User: How can a small binder grip a site where exposed strands offer backbone hydrogen bonds, while aromatic, polar and charged side chains lie close together? The target is a phage-related protein from Eubacteriales.

Target: MQTLIKFGSFTPISPRSYAVQRSDLDSEDSGRSETGKMFRNRIRAGVYKIQVTWRVNRSQLSAIANAISPDSFSATFFDPTTASTKTCTMYAGDRSATMVLNADTAAETLWDLSVNFIEY

Starting 64-residue minibinder: GRIPLPRLEPSGAPLMLEFARRGVVFKYEGEEGRFYADIEDEELEREFRRRYERWEEEERRRRQ

In silico complex, binder last:
């Protein structure tokens, strides 16, 4: 199984779901208007946004949470648009954990951990 | 709709990046073990499907 995303030297388990998006809505370089006077948000570069859901037990959840706890971190991930691996500095935006299986022990209880990663 | 992406190769980057700029999101589902494009706009979906399938067919021939 190809690794879809890792954080520095930490490689989490394979995601249950993984989505890559670029937020480059201002990428019409060749079609730029020449009217000149209008304010343009031309400094808005395309950035990666990656949504990941892992299905994890308590130990796995803790390991991922620790890896993404810094204000920013290095993420190495597979970009399906170029079919290549990319590395960039990212931060964790919205995150949530939803119980999927309420097991007899906390260690065996399963969670869906969802995190939105955003390139900085 | 969902368009499966059985082939992902660097040669497809111009196509894939164009549609990413137009808002297409590329997703992976672990139970299916594959990527797909999730496109709500039907005209955009038909355009992407036609161009992806053409590229995929040409790529398959090239590697044979």
């Amino acid at each position: 199984m190809q690794t879809l995303i890792k954080f520095g030297s930490f490689t989490p388990i394979s995601p249950r779901s993984y989505a890559v998006q670029r937020s480059d809505l201002d990428s019409e370089d060749s079609g730029r208007s020449e009217t000149g006077k209008m304010f343009r948000n031309r400094i808005r570069a395309g950035v990666y946004k990656i949504q990941v859901t892992w299905r994890v037990n308590r130990s796995q959840l803790s390991a991922i949470a620790n890896a993404i706890s810094p204000d920013s971190f290095s993420a190495t991930f597979f970009d399906p648009t170029t079919a290549s691996t990319k590395t960039c500095t990212m931060y964790a935006g919205d995150r949530s954990a939803t119980m999927v299986l309420n097991a007899d022990t906390a260690a065996e209880t399963l969670w869906d951990l969802s995190v939105n990663f955003i390139e900085y | 709709g969902r368009i499966p992406l059985p082939r992902l190769e660097p040669s497809g980057a111009p196509l894939m990046l164009e549609f990413a700029r137009r808002g297409v999101v590329f997703k992976y589902e672990g139970e299916e073990g594959r990527f797909y494009a999730d496109i709500e706009d039907e005209e955009l979906e038909r355009e992407f499907r036609r161009r992806y399938e053409r590229w995929e067919e040409e790529e398959r021939r090239r590697r044979q």

Advisor: It has to combine strand pairing with side chains that suit each patch. All structures and outcomes here are computed from predicted interfaces, not measured.

User: What does E29A do?

Advisor: Binder Glu29, in strand 2, only grazes target Arg16 and Ser17. Predicted binding is about the same, and the parent sequence stays. Alanine still brushes Arg16, suggesting the carboxylate adds little.

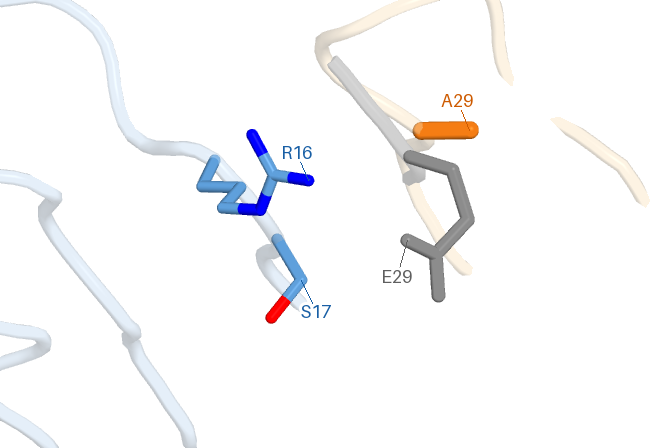
E29A beside target Arg16 and Ser17, with the old side chain gray, the new one orange and target residues blue. Throughout, dashed lines are the polar contacts of just the one model drawn; the text goes by what most predictions agree on, which may be fewer bonds.

User: And K27D, on the same strand?

Advisor: Binder Lys27 rests against target Ala19. The variant is predicted to bind more weakly and is dropped. Aspartate keeps that contact, but binder Val25 loses target Gln21, perhaps because aspartate suits strands poorly.

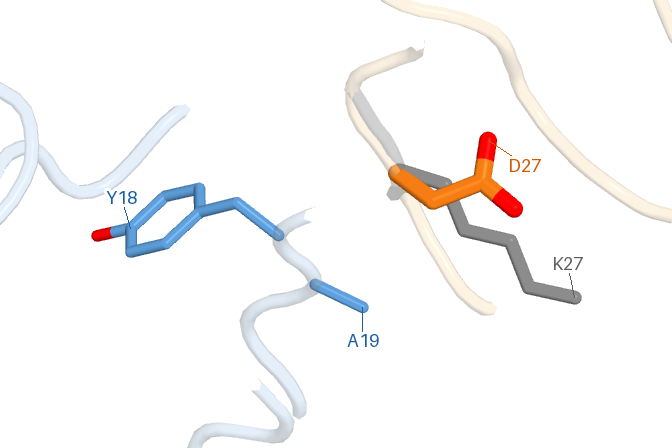
K27D beside target Tyr18 and Ala19.

User: What about L8I?

Advisor: Binder Leu8, in a loop, lies against target Phe78. This mutation is predicted to be helpful and enters the parent sequence. Isoleucine reaches target Pro80 and Ala83 as well, so its shape may fit better. That apparently outweighs losing binder Ala13's contact with target Thr82 and binder Phe26's backbone hydrogen bond to target Val20.

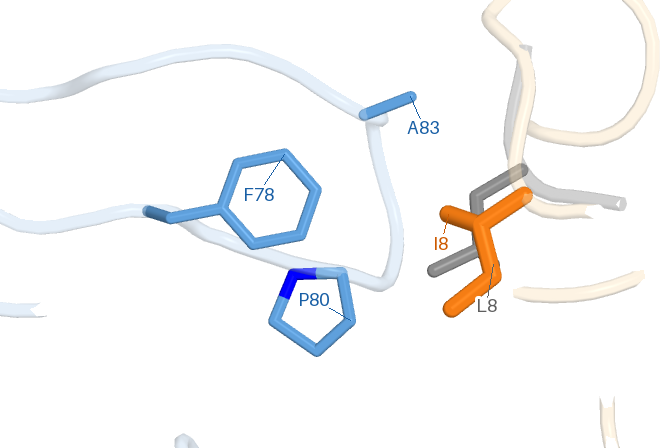
L8I with target Phe78, Pro80 and Ala83.

User: What if E29D and F35I come together?

Advisor: Binder Glu29 skims target Arg16 and Ser17, while Phe35, in binder strand 3, nestles among target Leu4, Tyr18, Phe78 and Pro80. The pair is predicted to be very harmful and is discarded. No reliable bound arrangement emerges. Losing the ring is a plausible cause, though this trial cannot separate the mutations.

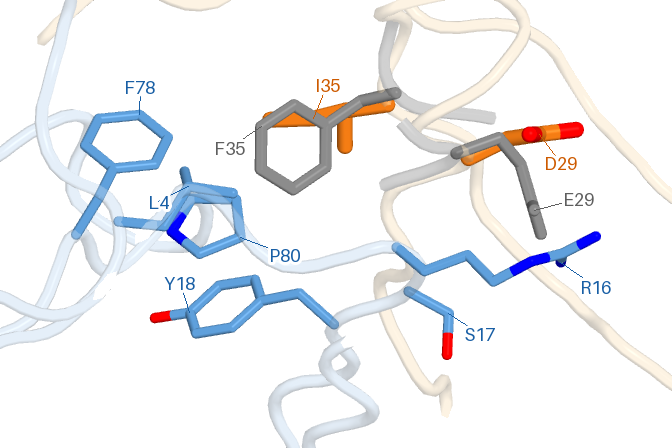
F35I and E29D with target Leu4, Arg16, Ser17, Tyr18, Phe78 and Pro80.

User: How does E56L fare?

Advisor: Binder Glu56, in helix 2, has no consistent contact with the target. The variant is predicted to bind more tightly and becomes the parent sequence. Leucine makes no lasting contact either, so the contacts do not explain the gain.

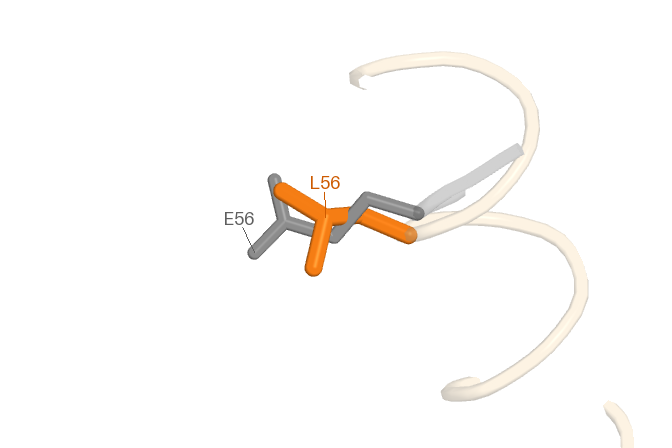
E56L, with no target residue near enough to draw.

User: What happens with L17I?

Advisor: Binder Leu17, in helix 1, leans on target Thr81 and Thr82. The prediction is weaker binding, so leucine stays. Isoleucine keeps both contacts, and binder Arg21 gains a salt bridge to target Asp24, leaving the decline unexplained.

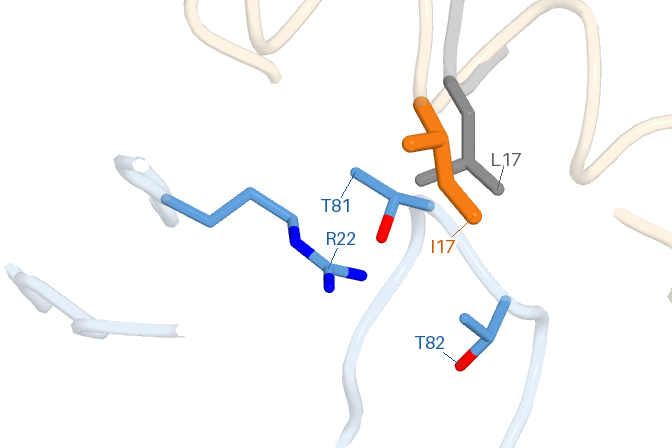
L17I near target Arg22, Thr81 and Thr82.

User: And E29D with F35W?

Advisor: Binder Glu29 grazes target Arg16 and Ser17, and binder Phe35 meets target Leu4, Tyr18, Phe78 and Pro80. Together the mutations are predicted to be harmless, but are not kept. Aspartate brushes Arg16, and tryptophan retains the ring's partners. This suggests that isoleucine was the problem in the earlier pair.

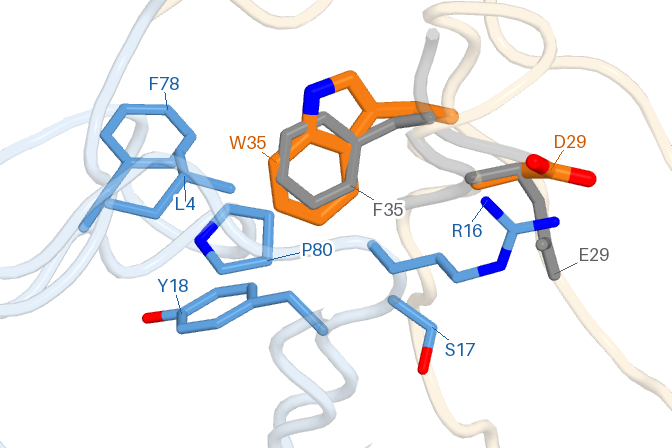
F35W and E29D with target Leu4, Arg16, Ser17, Tyr18, Phe78 and Pro80.

User: What does E31L change?

Advisor: Binder Glu31, in a loop, lightly touches target Arg16. The mutation is predicted to be harmful and is left out. Leucine packs against Arg16 but cannot form the salt bridge seen in the starting design, so charge may matter more than packing here.

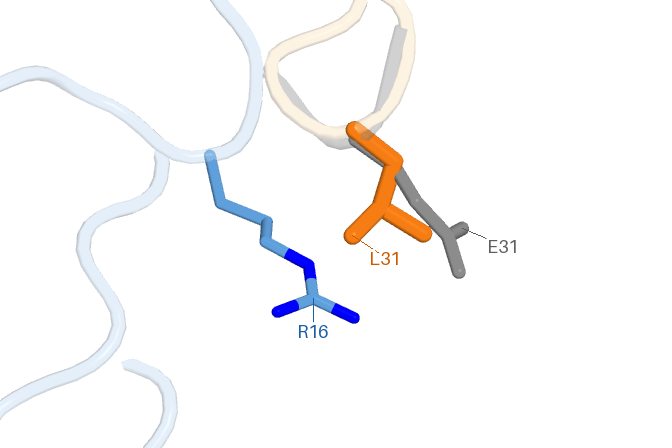
E31L beside target Arg16.

User: How about I8L with L17G?

Advisor: Binder Ile8 contacts target Phe78, Pro80 and Ala83, and binder Leu17 covers target Thr81 and Thr82. This variant is predicted to bind more weakly, so the parent sequence stands. Leu8 misses Ala83, and Gly17 only skims target Arg22 and Thr81. Either loss could contribute, although binder Ala20 now meets Arg22 and binder Phe26 regains its backbone bond.

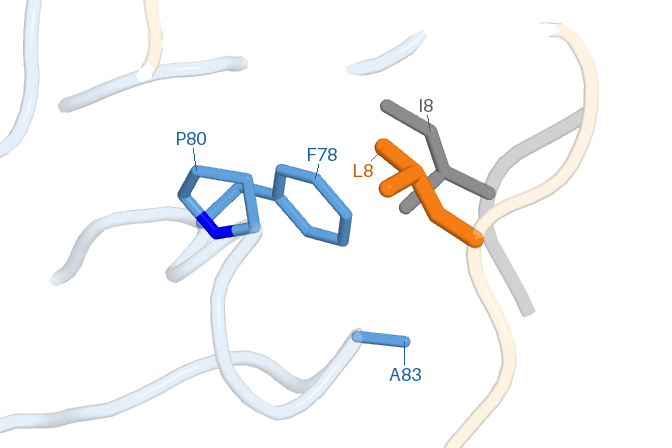
I8L with target Phe78, Pro80 and Ala83.

User: And A13S?

Advisor: Binder Ala13, in helix 1, scarcely reaches target Thr81 and Thr82. Serine is predicted to be harmful and is not adopted. It hydrogen-bonds to Thr81's backbone and contacts Thr82, while binder Met16 gains target Pro80 and binder Phe26 recovers its backbone bond. Stripping water from the hydroxyl may cost more than these contacts repay.

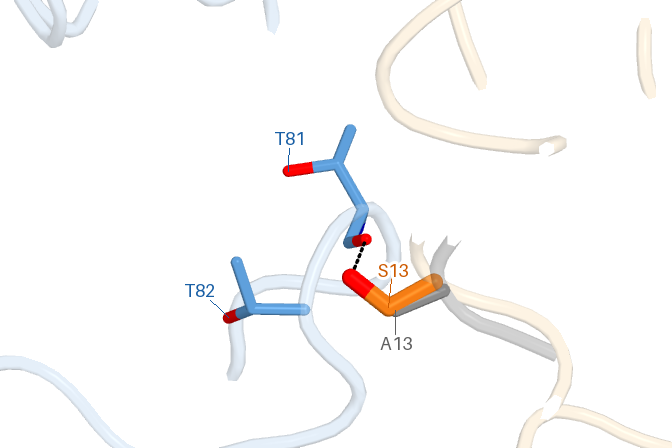
A13S beside target Thr81 and Thr82.

User: What comes of L17F plus E31L?

Advisor: Binder Leu17 sits on target Thr81 and Thr82, and binder Glu31 brushes target Arg16. The combination is predicted to bind far more weakly and is dropped. Phe17 trades the threonines for target Arg22, and Leu31 holds no stable contact, though binder Phe26's backbone bond returns. Since E31L alone costs less, the bulky ring probably adds to the damage.

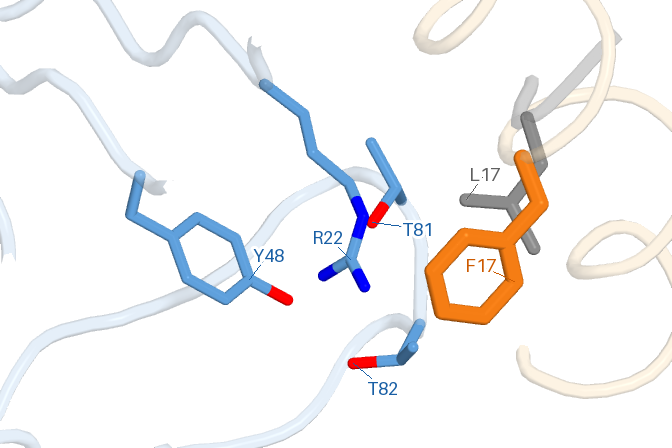
L17F near target Arg22, Tyr48, Thr81 and Thr82.

User: What about L17I with F35W?

Advisor: Binder Leu17 touches those same threonines, and binder Phe35 touches target Leu4, Tyr18, Phe78 and Pro80. The pair is predicted to bind more tightly, and both join the parent sequence. Ile17 keeps the threonines, and Trp35 gives up only Leu4. Binder Ala20 gains target Arg22, and binder Phe26 again bonds to target Val20. Neither mutation helps in its earlier trial, so the benefit may depend on their settling in together.

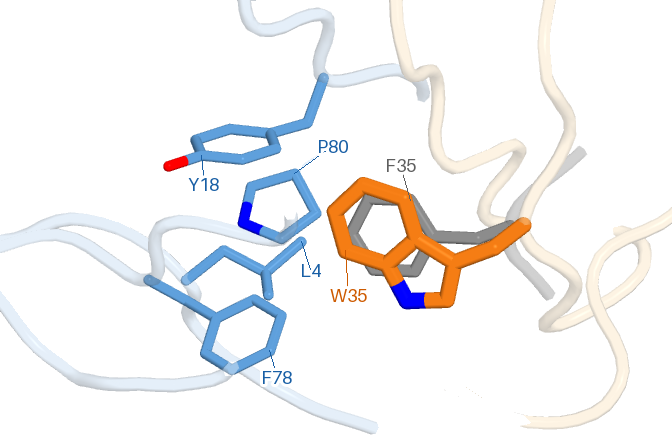
F35W with target Leu4, Tyr18, Phe78 and Pro80.

User: How does E9Q do?

Advisor: Binder Glu9, in a loop, just reaches target Ala83. Predicted binding is essentially unchanged, and glutamate stays. Glutamine makes the same glancing contact, so this charge seems unimportant.

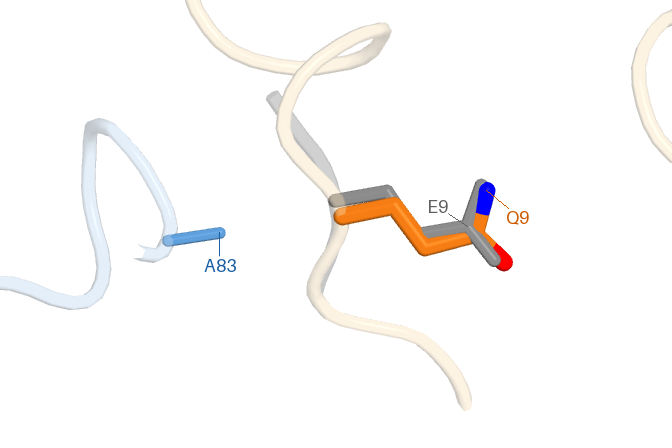
E9Q beside target Ala83.

User: And W35L?

Advisor: Binder Trp35 presses against target Tyr18, Phe78 and Pro80. Leucine is predicted to be very harmful and is rejected. It keeps only Pro80, probably being too small to span the aromatic patch. Binder Glu31 also loses its packing against target Arg16, while binder Ala13 gains target Thr82.

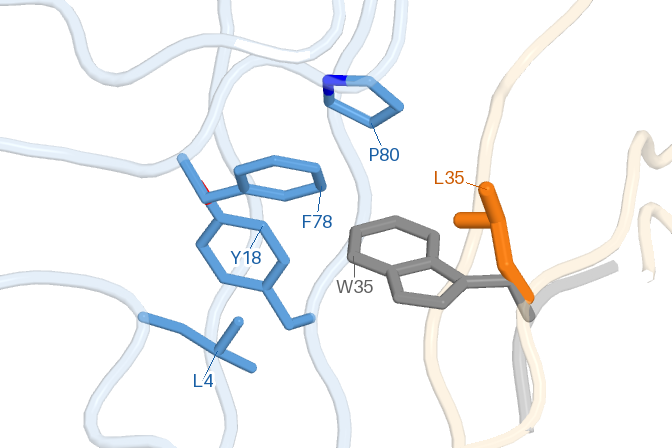
W35L with target Leu4, Tyr18, Phe78 and Pro80.

User: What does A20Y do?

Advisor: Binder Ala20, in helix 1, sits against target Arg22. The variant is predicted to bind much more weakly, so alanine remains. Its placement on the target is too uncertain to read contacts from, but tyrosine may simply lack room.

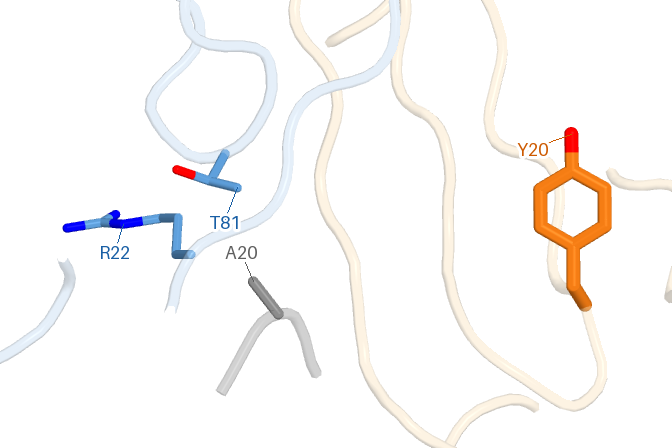
A20Y laid onto the parent sequence's pose, near target Arg22 and Thr81.

User: How about I17E?

Advisor: Binder Ile17 contacts target Thr81 and Thr82. The mutation is predicted to be harmless, with no gain to carry forward. Glutamate keeps both contacts and adds a salt bridge to target Arg22, which may just offset the cost of partly burying a charge.

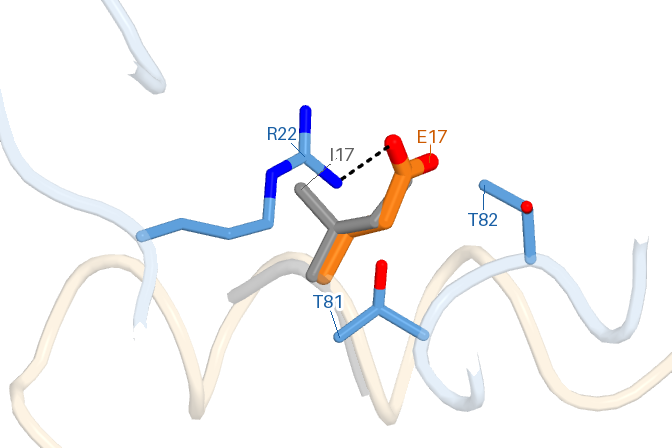
I17E near target Arg22, Thr81 and Thr82.

User: And I8V?

Advisor: Binder Ile8 lies across target Phe78, Pro80 and Ala83. With valine, the design is predicted to bind more weakly, so isoleucine stays. The partners are unchanged, but the shorter side chain may fill the space less fully.

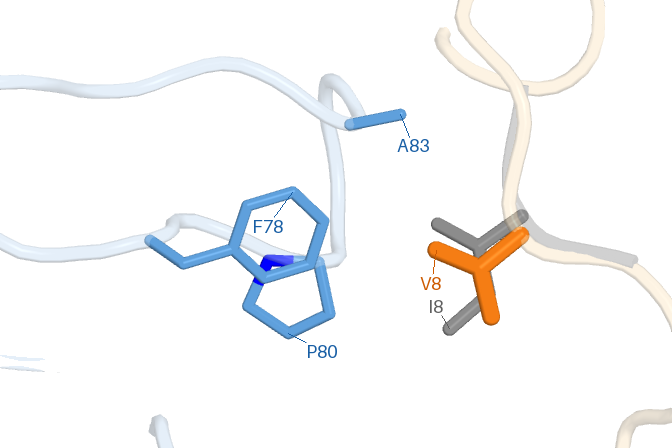
I8V with target Phe78, Pro80 and Ala83.

User: Which design comes out best overall?

Advisor: The one carrying L8I, L17I, F35W and E56L. It is predicted to bind far more tightly than the start, with a confidently modelled interface.

Its sequence: GRIPLPRIEPSGAPLMIEFARRGVVFKYEGEEGRWYADIEDEELEREFRRRYERWLEEERRRRQ

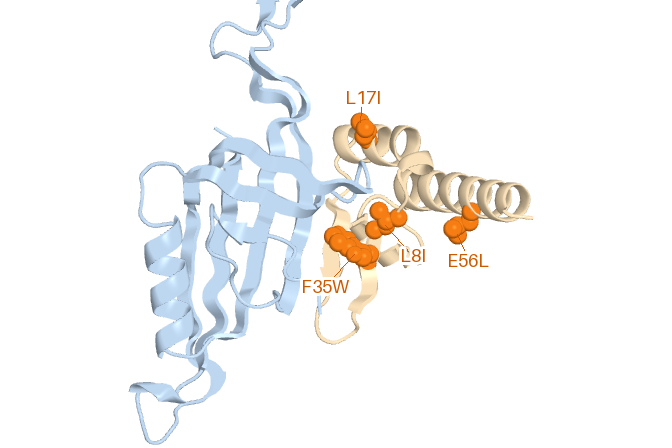
The final complex, with the target pale blue, the binder pale orange and the changed side chains as orange spheres.

User: So what does this target want from a binder?

Advisor: The predictions favor backbone pairing of binder Phe26, Tyr28 and Gly30 with target Val20, Tyr18 and Arg16. Beside it, they favor a large aromatic at binder position 35 and isoleucine at 8, both covering target Phe78 and Pro80. Binder position 17 does best lying on target Thr81 and Thr82, as isoleucine or glutamate when Trp35 is present. Binder Glu31 and Arg21 complement the charges of target Arg16 and Asp24, and binder Leu56 is favored for unclear reasons.

On the binder, the predictions argue against leucine or isoleucine at 35, bulky rings at 17 or 20, valine at 8, serine at 13, aspartate at 27 and leucine at 31. They also favor judging mutations in combination, since one that is harmful alone can be part of a helpful pair.